# Fitting a nanobody to the loops of a DUF2237 protein

How can a binder grip a surface made mostly of loops, where charged side chains and exposed backbone lie beside hydrophobic groups? Polar atoms that lose their water need new partners, while nonpolar patches need a close fit. This site on a DUF2237 domain-containing protein from Planctomyces sp. poses both problems.

Target: MTSILNEPIKLCSLNPLTGYKRDGYCTNIEGDSGTHVVCAKVTDNFLQFTKGKGNDLITPRNGFPGLKSGDKWCLCALRWEEARKAGAAPPVDLYSTDKSALKFNNLDTYLQNKLTPQVEGLVNRLSDLRAQRQANSS

Starting nanobody: QVQLVESGGGLVQAGGSLRLSCVVSGSVSSDSTMGWYRQAPGKQRELVAAIVSDGRPIYVDSVKGRFTISKDNAKKTVYLQMNSLKPEDTADYFCNLQRAGYGFDYVWGQGTQVTVSS

Backbone model:
């Protein structure tokens, strides 16, 4: 399996455990009609936006605890593009995104939204501030 | 309906070992990943180890080399062998089943407590 960078694909996340096969990898799997190949560090903006479009990744259900800002997840490629057109796309981990993502967008599009150390730090800080607000309000 | 029942928790001294068992009842699809999560007081539940439907084991870095996940398909049981236990391993341990695919169809056990004394 190769990443969008033509290298062996790297782990997306174990906590939460993501991937169509629940193995932590955003690999292109036969039978995955949603093509969950875009490894992204989700943001509150994305989570609220995509929920509003019928893709609820927040609400706990059927034992799934829901995602929080800062979590990494293998997103449906079309849902990532939907968010991008609305200015709500979460940053993409290019090392952990399957090459098949290029069927839905060109490389420049993903590069313009790439996860960097600076962006990762910002997302982590926003996640921490949200957790502190929730603790102070309970 | 699928049910998961954990056992094997208890009190153990640091450096010791425990073996957790998770017995699965009901029908389990062949595409499921089974795993062990843990939750310490005041912390979020986190993955410890998982075994993918194709047999691949997965470990978080903090337990690599100390914990071993395995399964016995005939007994419908998933094991977690925990060696070289540390006080930081103290938590409620939960067995989990996650089906492959789009839907979020997770099953959780009720948990078994592991306490590692120094």
């Amino acid at each position: 399996m190769t990443s969008i960078l033509n290298e062996p694909i790297k782990l997306c996340s174990l906590n939460p455990l993501t991937g169509y096969k629940r193995d932590g990898y955003c690999t292109n799997i036969e039978g995955d009609s949603g093509t969950h190949v875009v490894c992204a560090k989700v943001t509150d903006n994305f989570l609220q936006f995509t929920k509003g479009k019928g893709n609820d990744l927040i609400t706990p259900r059927n034992g799934f605890p829901g995602l929080k800002s800062g979590d990494k997840w293998c997103l449906c490629a079309l849902r990532w593009e939907e968010a991008r057109k609305a200015g709500a796309a979460p940053p993409v981990d290019l090392y952990s995104t399957d090459k098949s993502a290029l069927k839905f967008n060109n490389l420049d599009t993903y590069l313009q939204n790439k996860l960097t150390p600076q962006v990762e730090g910002l997302v982590n800080r926003l996640s921490d501030l949200r957790a502190q607000r929730q603790a102070n309000s309970s | 309906q699928v049910q998961l029942v954990e056992s094997g928790g208890g009190l153990v001294q640091a450096g010791g070992s425990l073996r957790l068992s998770c017995v699965v009842s009901g029908s389990v699809s062949s595409d499921s990943t089974m795993g062990w999560y843990r939750q310490a007081p005041g912390k979020q539940r986190e993955l410890v180890a998982a075994i993918v439907s194709d047999g691949r084991p997965i470990y978080v870095d903090s337990v690599k080399g100390r914990f071993t996940i395995s399964k016995d398909n005939a007994k419908k049981t998933v094991y977690l062998q925990m060696n070289s236990l540390k006080p930081e391993d103290t938590a409620d341990y939960f067995c989990n089943l996650q089906r492959a695919g789009y839907g979020f169809d997770y099953v959780w056990g009720q948990g078994t407590q592991v306490t590692v004394s120094s």

Numbering runs sequentially along each chain, without an antibody scheme. All structures and effects on binding described here are computed predictions, not laboratory measurements. Each step mutates the reference, meaning the best design so far, and is compared with it.

## The charged patch and the CDR3 backbone

Step 1 makes T33S+R56Y+G101Y+Y102F. Binder Thr33 contacts target Lys21 and Arg22, and Arg56 forms a salt bridge with target Asp23. In CDR3, the Gly101 backbone hydrogen-bonds to target Tyr20 and Arg22, while Tyr102 rests against target His36. The variant ranks far worse and is dropped. It has no reliable placement, but a lost salt bridge and crowding at position 101 are plausible causes.

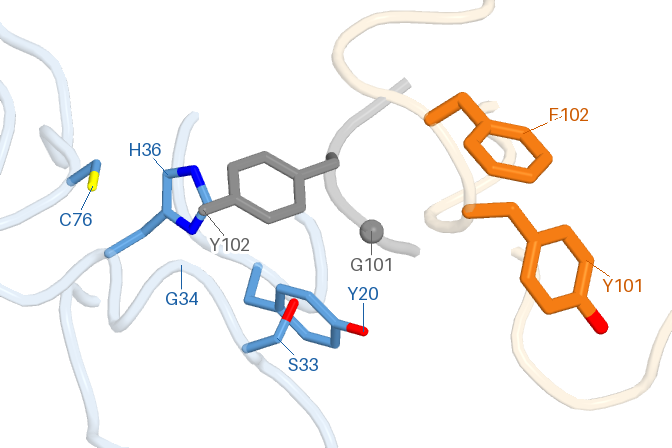
Y102F+G101Y overlaid on the reference pose, with old side chains gray, new ones orange, and target residues, including Tyr20 and His36, blue. Here and below, any dashes link polar atoms that lie close in one sampled model; a bond that most other predictions lack is treated as absent in the text.

Step 2 introduces V52P+G101A+D105V+Y106P, again replacing the hydrogen-bonded glycine. Binder Val52 lies against target Asp23, and Asp105 grazes target Asn62. Binder Tyr106 covers target Gly63 and Phe64 and hydrogen-bonds to target Arg22 and the Asn62 backbone. The modelled interface deteriorates sharply, and the new contacts are uncertain. Proline lacks an amide hydrogen and restricts the chain, so it may disrupt the backbone pairing at 106.

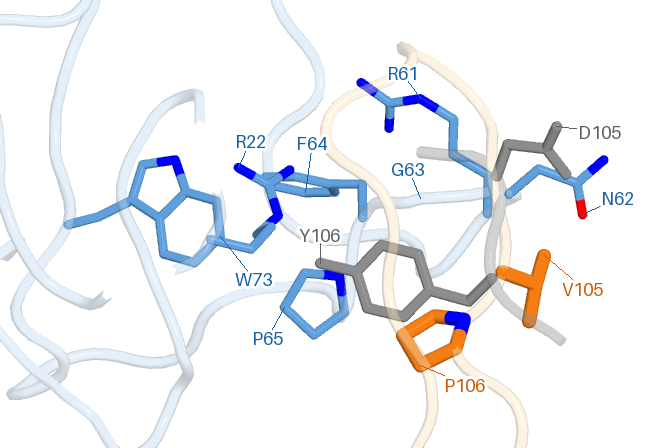
Y106P+D105V beside target Arg22, Asn62, Gly63 and Phe64.

## The hydrophobic pocket

Step 3, Q98D+G101Y+F104H+Y106M, revisits positions 101 and 106. It also replaces Gln98, which hydrogen-bonds to target Arg22, and Phe104, which occupies a pocket of target Leu57, Arg61, Phe64 and Trp73. The set is predicted to destabilize the complex greatly. No dependable arrangement emerges, and a polar histidine in the pocket is only one suspect.

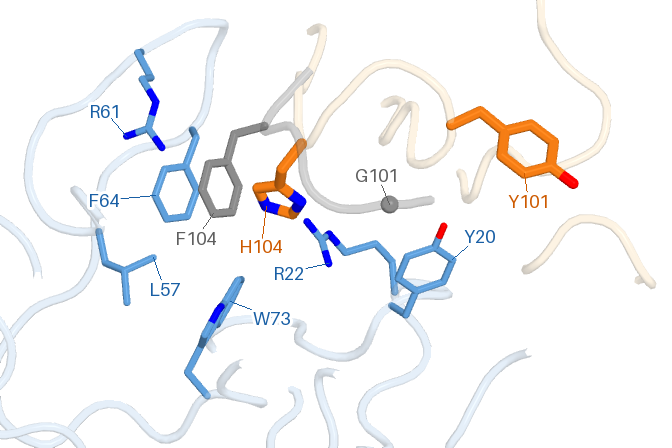
F104H+G101Y overlaid on the reference pose near target Tyr20, Phe64 and Trp73.

Step 4 tries P57T+G103F+F104W+D105G. Binder Pro57 and Gly103 have no lasting target contact, so pocket residue Phe104 is the only one closely engaged. The modelled interaction gets much weaker, leaving the binding geometry unresolved. Tryptophan may be too large, or moving the glycine may reshape the loop.

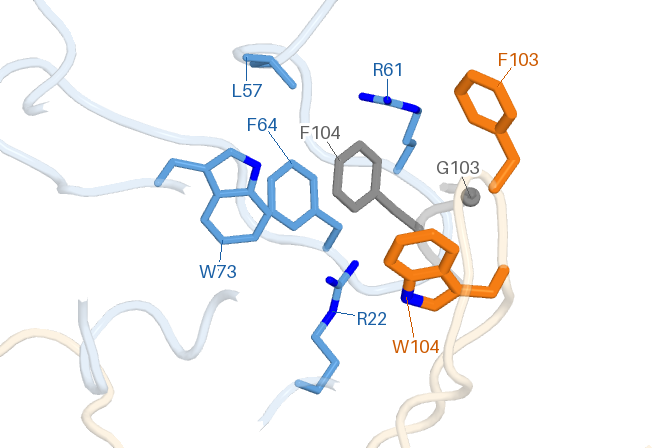
F104W+G103F overlaid on the reference pose near target Leu57, Phe64 and Trp73.

Step 5 changes only the pocket phenylalanine, with F104L. The modelled interface improves, and this becomes the reference. Leucine keeps target Phe64 and Trp73 but gives up Leu57 and Arg61. New hydrogen bonds join binder Tyr102 to target Ser33, the binder's Gly103 backbone to target Arg22, and binder Asp105 to target Asn62. The smaller side chain may let its neighbours settle closer.

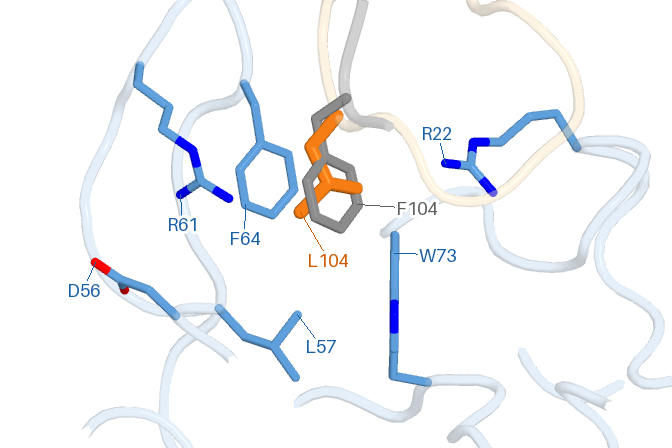
F104L among target Leu57, Arg61, Phe64 and Trp73.

Step 6 applies R99K+A100G+L104F+D105E. Binder Arg99 brushes target Arg22, Ala100 rests on target Tyr20, Leu104 sits in the pocket, and Asp105 bonds to target Asn62. The design ranks better, and all four mutations carry forward. Phe104 regains the whole pocket, while Lys99, Gly100 and Glu105 make only light contact. Binder Tyr102 now leans on target Tyr20, and binder Tyr106 replaces Gly103 in bonding to target Arg22, though it leaves target Pro65. The gain may be shared across the loop, so it does not establish that phenylalanine beats leucine.

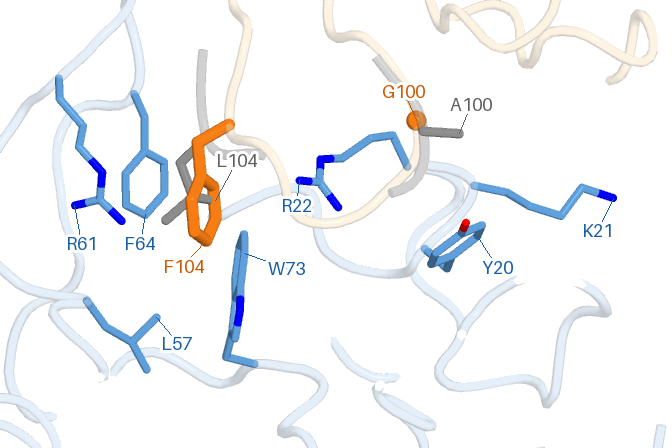
L104F+A100G with target Tyr20, Leu57, Phe64 and Trp73.

## The CDR2 flank and CDR3

Step 7 makes I58L, at a CDR2 residue touching target Leu14 and Asp23. The ranking is essentially unchanged, so the reference stays. Leucine keeps only the Asp23 contact, which suggests that reaching target Leu14 from here matters little.

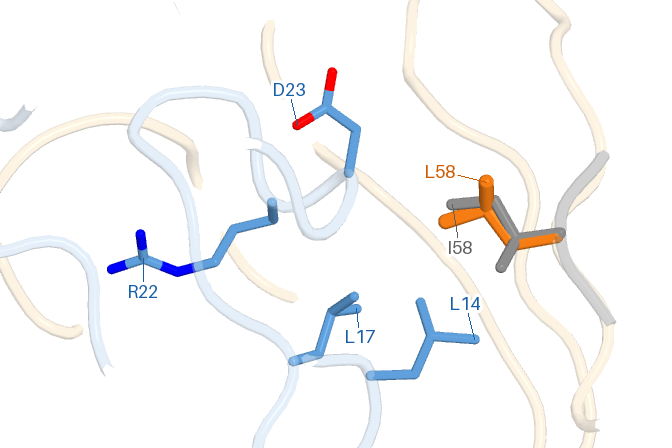
I58L beside target Leu14 and Asp23.

Step 8 brings V52L+Y59K+G100N+Y102H. Binder Val52 meets target Asp23, while binder Tyr59 and Gly100 skim target Leu14 and Tyr20, respectively. Binder Tyr102 contacts target Tyr20, Ser33 and His36. The modelled interaction becomes far weaker. With no trustworthy structure, the contacts cannot explain why.

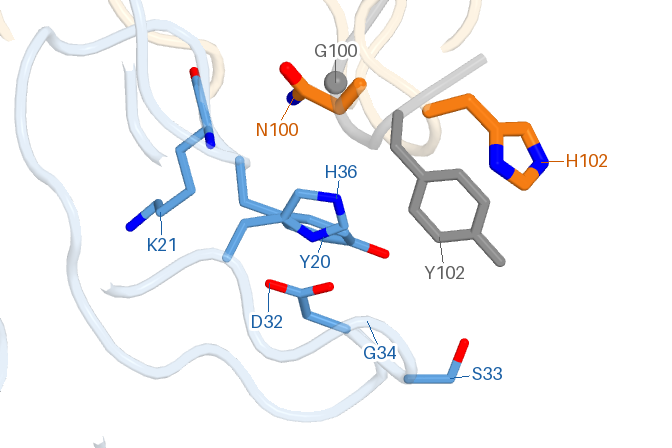
Y102H+G100N overlaid on the reference pose near target Tyr20, Ser33 and His36.

Step 9 combines I58Y+Y59E+Y102F+Y106V, altering the pair beside target Leu14 and the tyrosines bonded to target Ser33 and Arg22. It ranks far worse and cannot be placed with confidence. Valine may cover target Gly63 and Phe64 poorly, and glutamate may be unwelcome on the flank facing target Asp23.

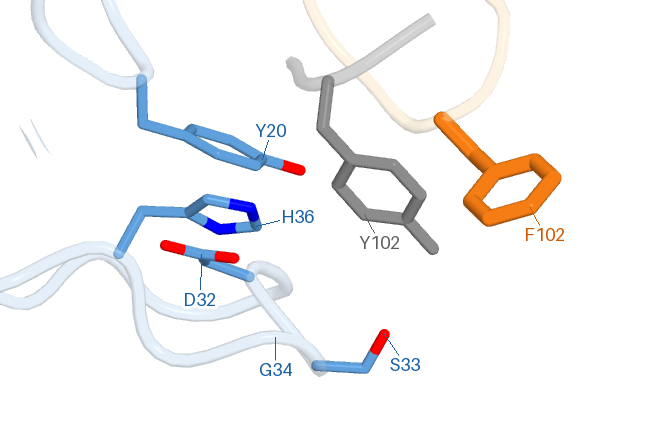
Y102F overlaid on the reference pose near target Tyr20, Ser33 and His36.

In step 10, I58K+G100M+F104L+Y106S changes residues that meet target Asp23, Tyr20, the pocket and Gly63, respectively. The modelled interface deteriorates severely, with no clear binding mode. Since F104L alone helped in an earlier background, suspicion falls on its companions, including the loss of the ring at 106.

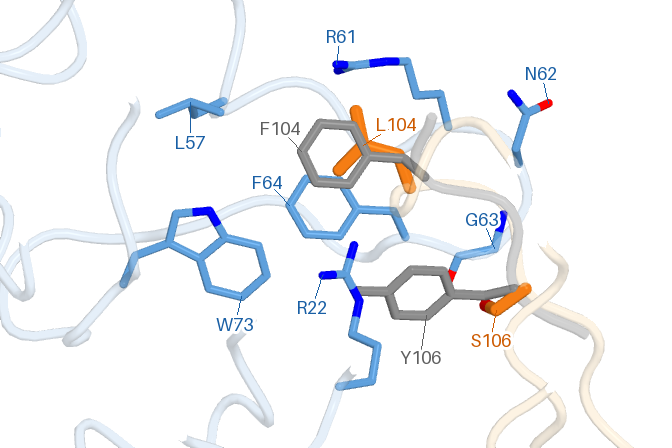
F104L+Y106S overlaid on the reference pose near target Gly63, Phe64 and Trp73.

Step 11 makes R56Y+Y59L+G101A+Y102K. The outgoing residues contact target Asp23, Leu14, Tyr20 and His36, respectively. These mutations are predicted to destabilize the complex markedly, and the fit is undetermined. As in step 1, the salt bridge and Gly101 disappear together. Even alanine may be too bulky where the backbones meet.

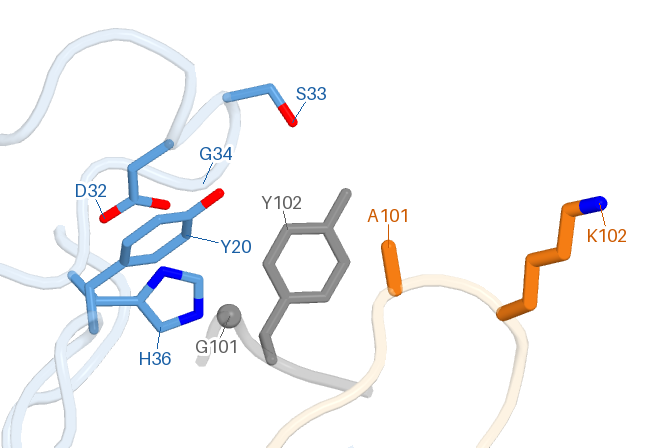
Y102K+G101A overlaid on the reference pose near target Tyr20 and His36.

## Around target Lys21 and Arg22

Step 12 introduces R56G+Q98W+G100A+F104W. It replaces the binder's partners for target Asp23 and Arg22, the glycine near target Tyr20, and the pocket phenylalanine. The variant ranks far worse. Its placement is unreliable, but two bulky tryptophans and a missing salt bridge could all contribute.

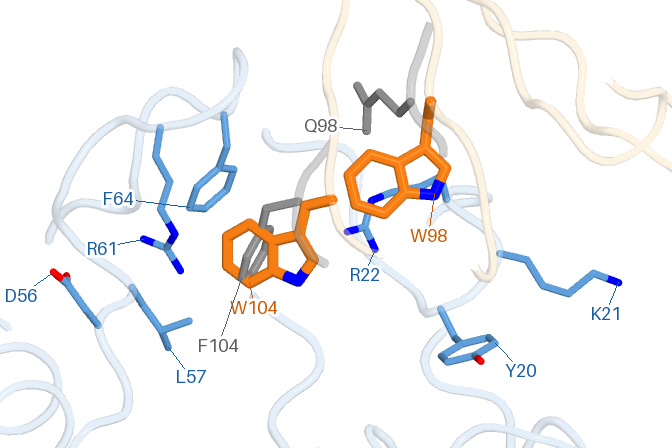
F104W+Q98W overlaid on the reference pose near target Arg22, Leu57 and Phe64.

Step 13 tries D54S+K99R+G100A+F104W. Binder Asp54 forms a salt bridge with target Lys21, positions 99 and 100 lightly touch target Arg22 and Tyr20, and Phe104 fills the pocket. The modelled interaction gets much weaker, and no new contacts can be trusted. Arg99 and Ala100 were present at the start, making the lost charge pair or the tryptophan likelier causes.

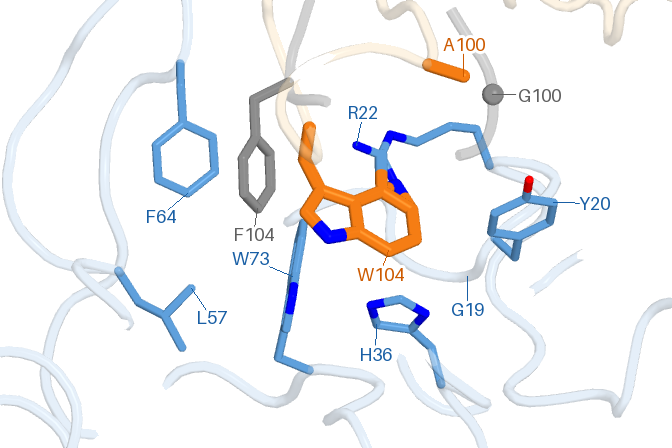
F104W+G100A with target Tyr20, Arg22, Phe64 and Trp73.

## The CDR3 tip

Step 14 applies P57L+I58L+Y102G+G103E to the reference, still the step 6 design. Binder Pro57 has no steady partner, and Ile58 touches target Leu14 and Asp23. Binder Tyr102 engages target Tyr20, Ser33 and His36, while Gly103 grazes target Asn62. The combination is predicted to stabilize the complex and becomes the reference.

Binder Leu57 still lacks a steady partner, Leu58 keeps target Asp23, and Gly102 hardly reaches the target. The backbones of binder Lys99 and Glu103 now hydrogen-bond to target Arg22, replacing the bonds from binder Gln98 and Tyr106. The binder's Phe104 backbone also bonds to target Asn62. Shifting the glycine may help the loop present its backbone, although no single mutation can be credited.

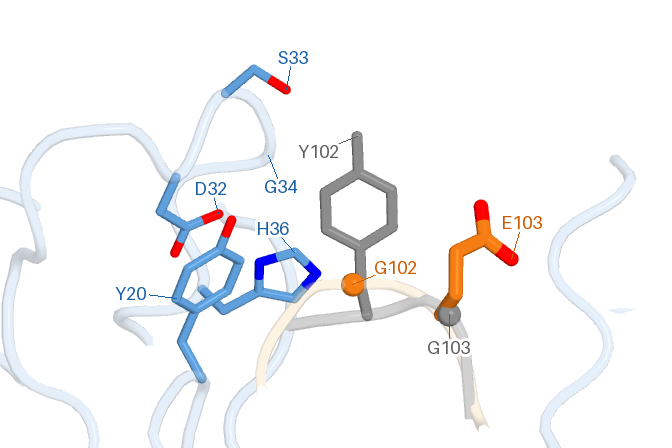
Y102G+G103E near target Tyr20, Ser33 and His36.

Step 15 makes S32T+G102P+E103G+E105D. Binder Ser32 has no lasting contact, Gly102 skims target Tyr20 and His36, Glu103 bonds to target Arg22, and Glu105 brushes target Asn62. The modelled interaction stays about as strong, so the reference is retained. Pro102 rests on target Tyr20, positions 32 and 105 behave as before, and binder Thr33 loses its packing against target Arg22. Gly103 preserves the backbone bond, suggesting that it does not require glutamate.

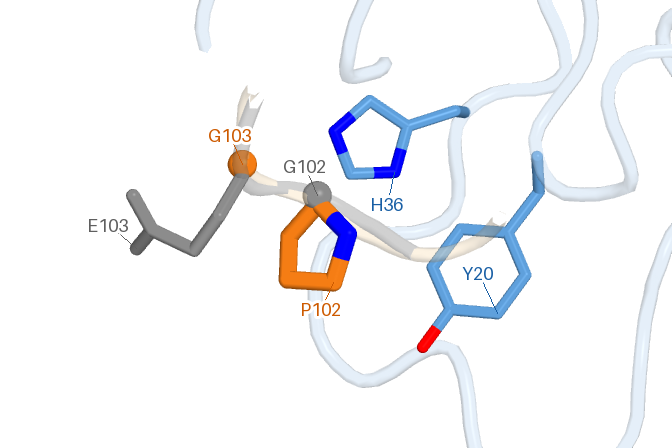
G102P+E103G beside target Tyr20 and His36.

## The whole interface

The best design comes from step 14 and ranks far better than the start. Its net mutations are P57L+I58L+R99K+A100G+Y102G+G103E+D105E.

Final sequence: QVQLVESGGGLVQAGGSLRLSCVVSGSVSSDSTMGWYRQAPGKQRELVAAIVSDGRLLYVDSVKGRFTISKDNAKKTVYLQMNSLKPEDTADYFCNLQKGGGEFEYVWGQGTQVTVSS

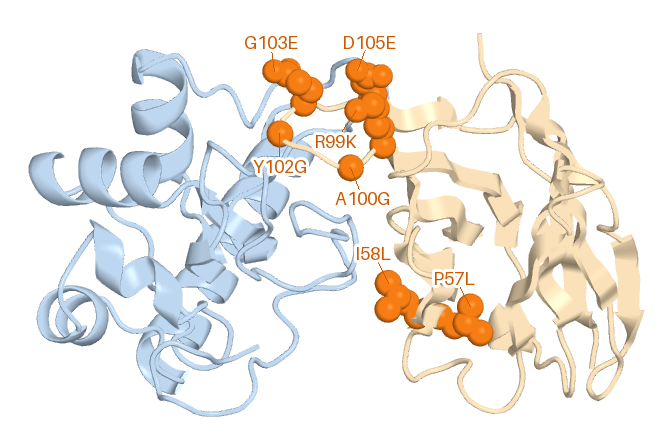
The final complex, with the target pale blue, the binder pale orange, and side chains that differ from the start as orange spheres.

The predictions favor a CDR3 that offers backbone hydrogen bonds to target Tyr20, Arg22 and Asn62, with glycine at binder position 101. They favor phenylalanine or leucine at 104 for the pocket, and tyrosine at 106 over target Gly63 and Phe64. Binder position 58 accepts isoleucine or leucine, 105 accepts either acidic residue, and 102 can do without an aromatic ring in a suitable loop.

The favored designs also keep complementary charges in CDR2, with Asp54 facing target Lys21 and Arg56 facing target Asp23, beside a compact Val52. Binder Thr33 and Gln98 lie against target Arg22. Framework Leu47 covers target Leu14 and Leu17, and framework Trp108 meets target Gly63, though neither was varied.

The predictions argue against replacing binder Gly101 or Tyr106, putting tryptophan at 104, or removing either salt bridge. Those mutations always came with others, so each warning remains an inference.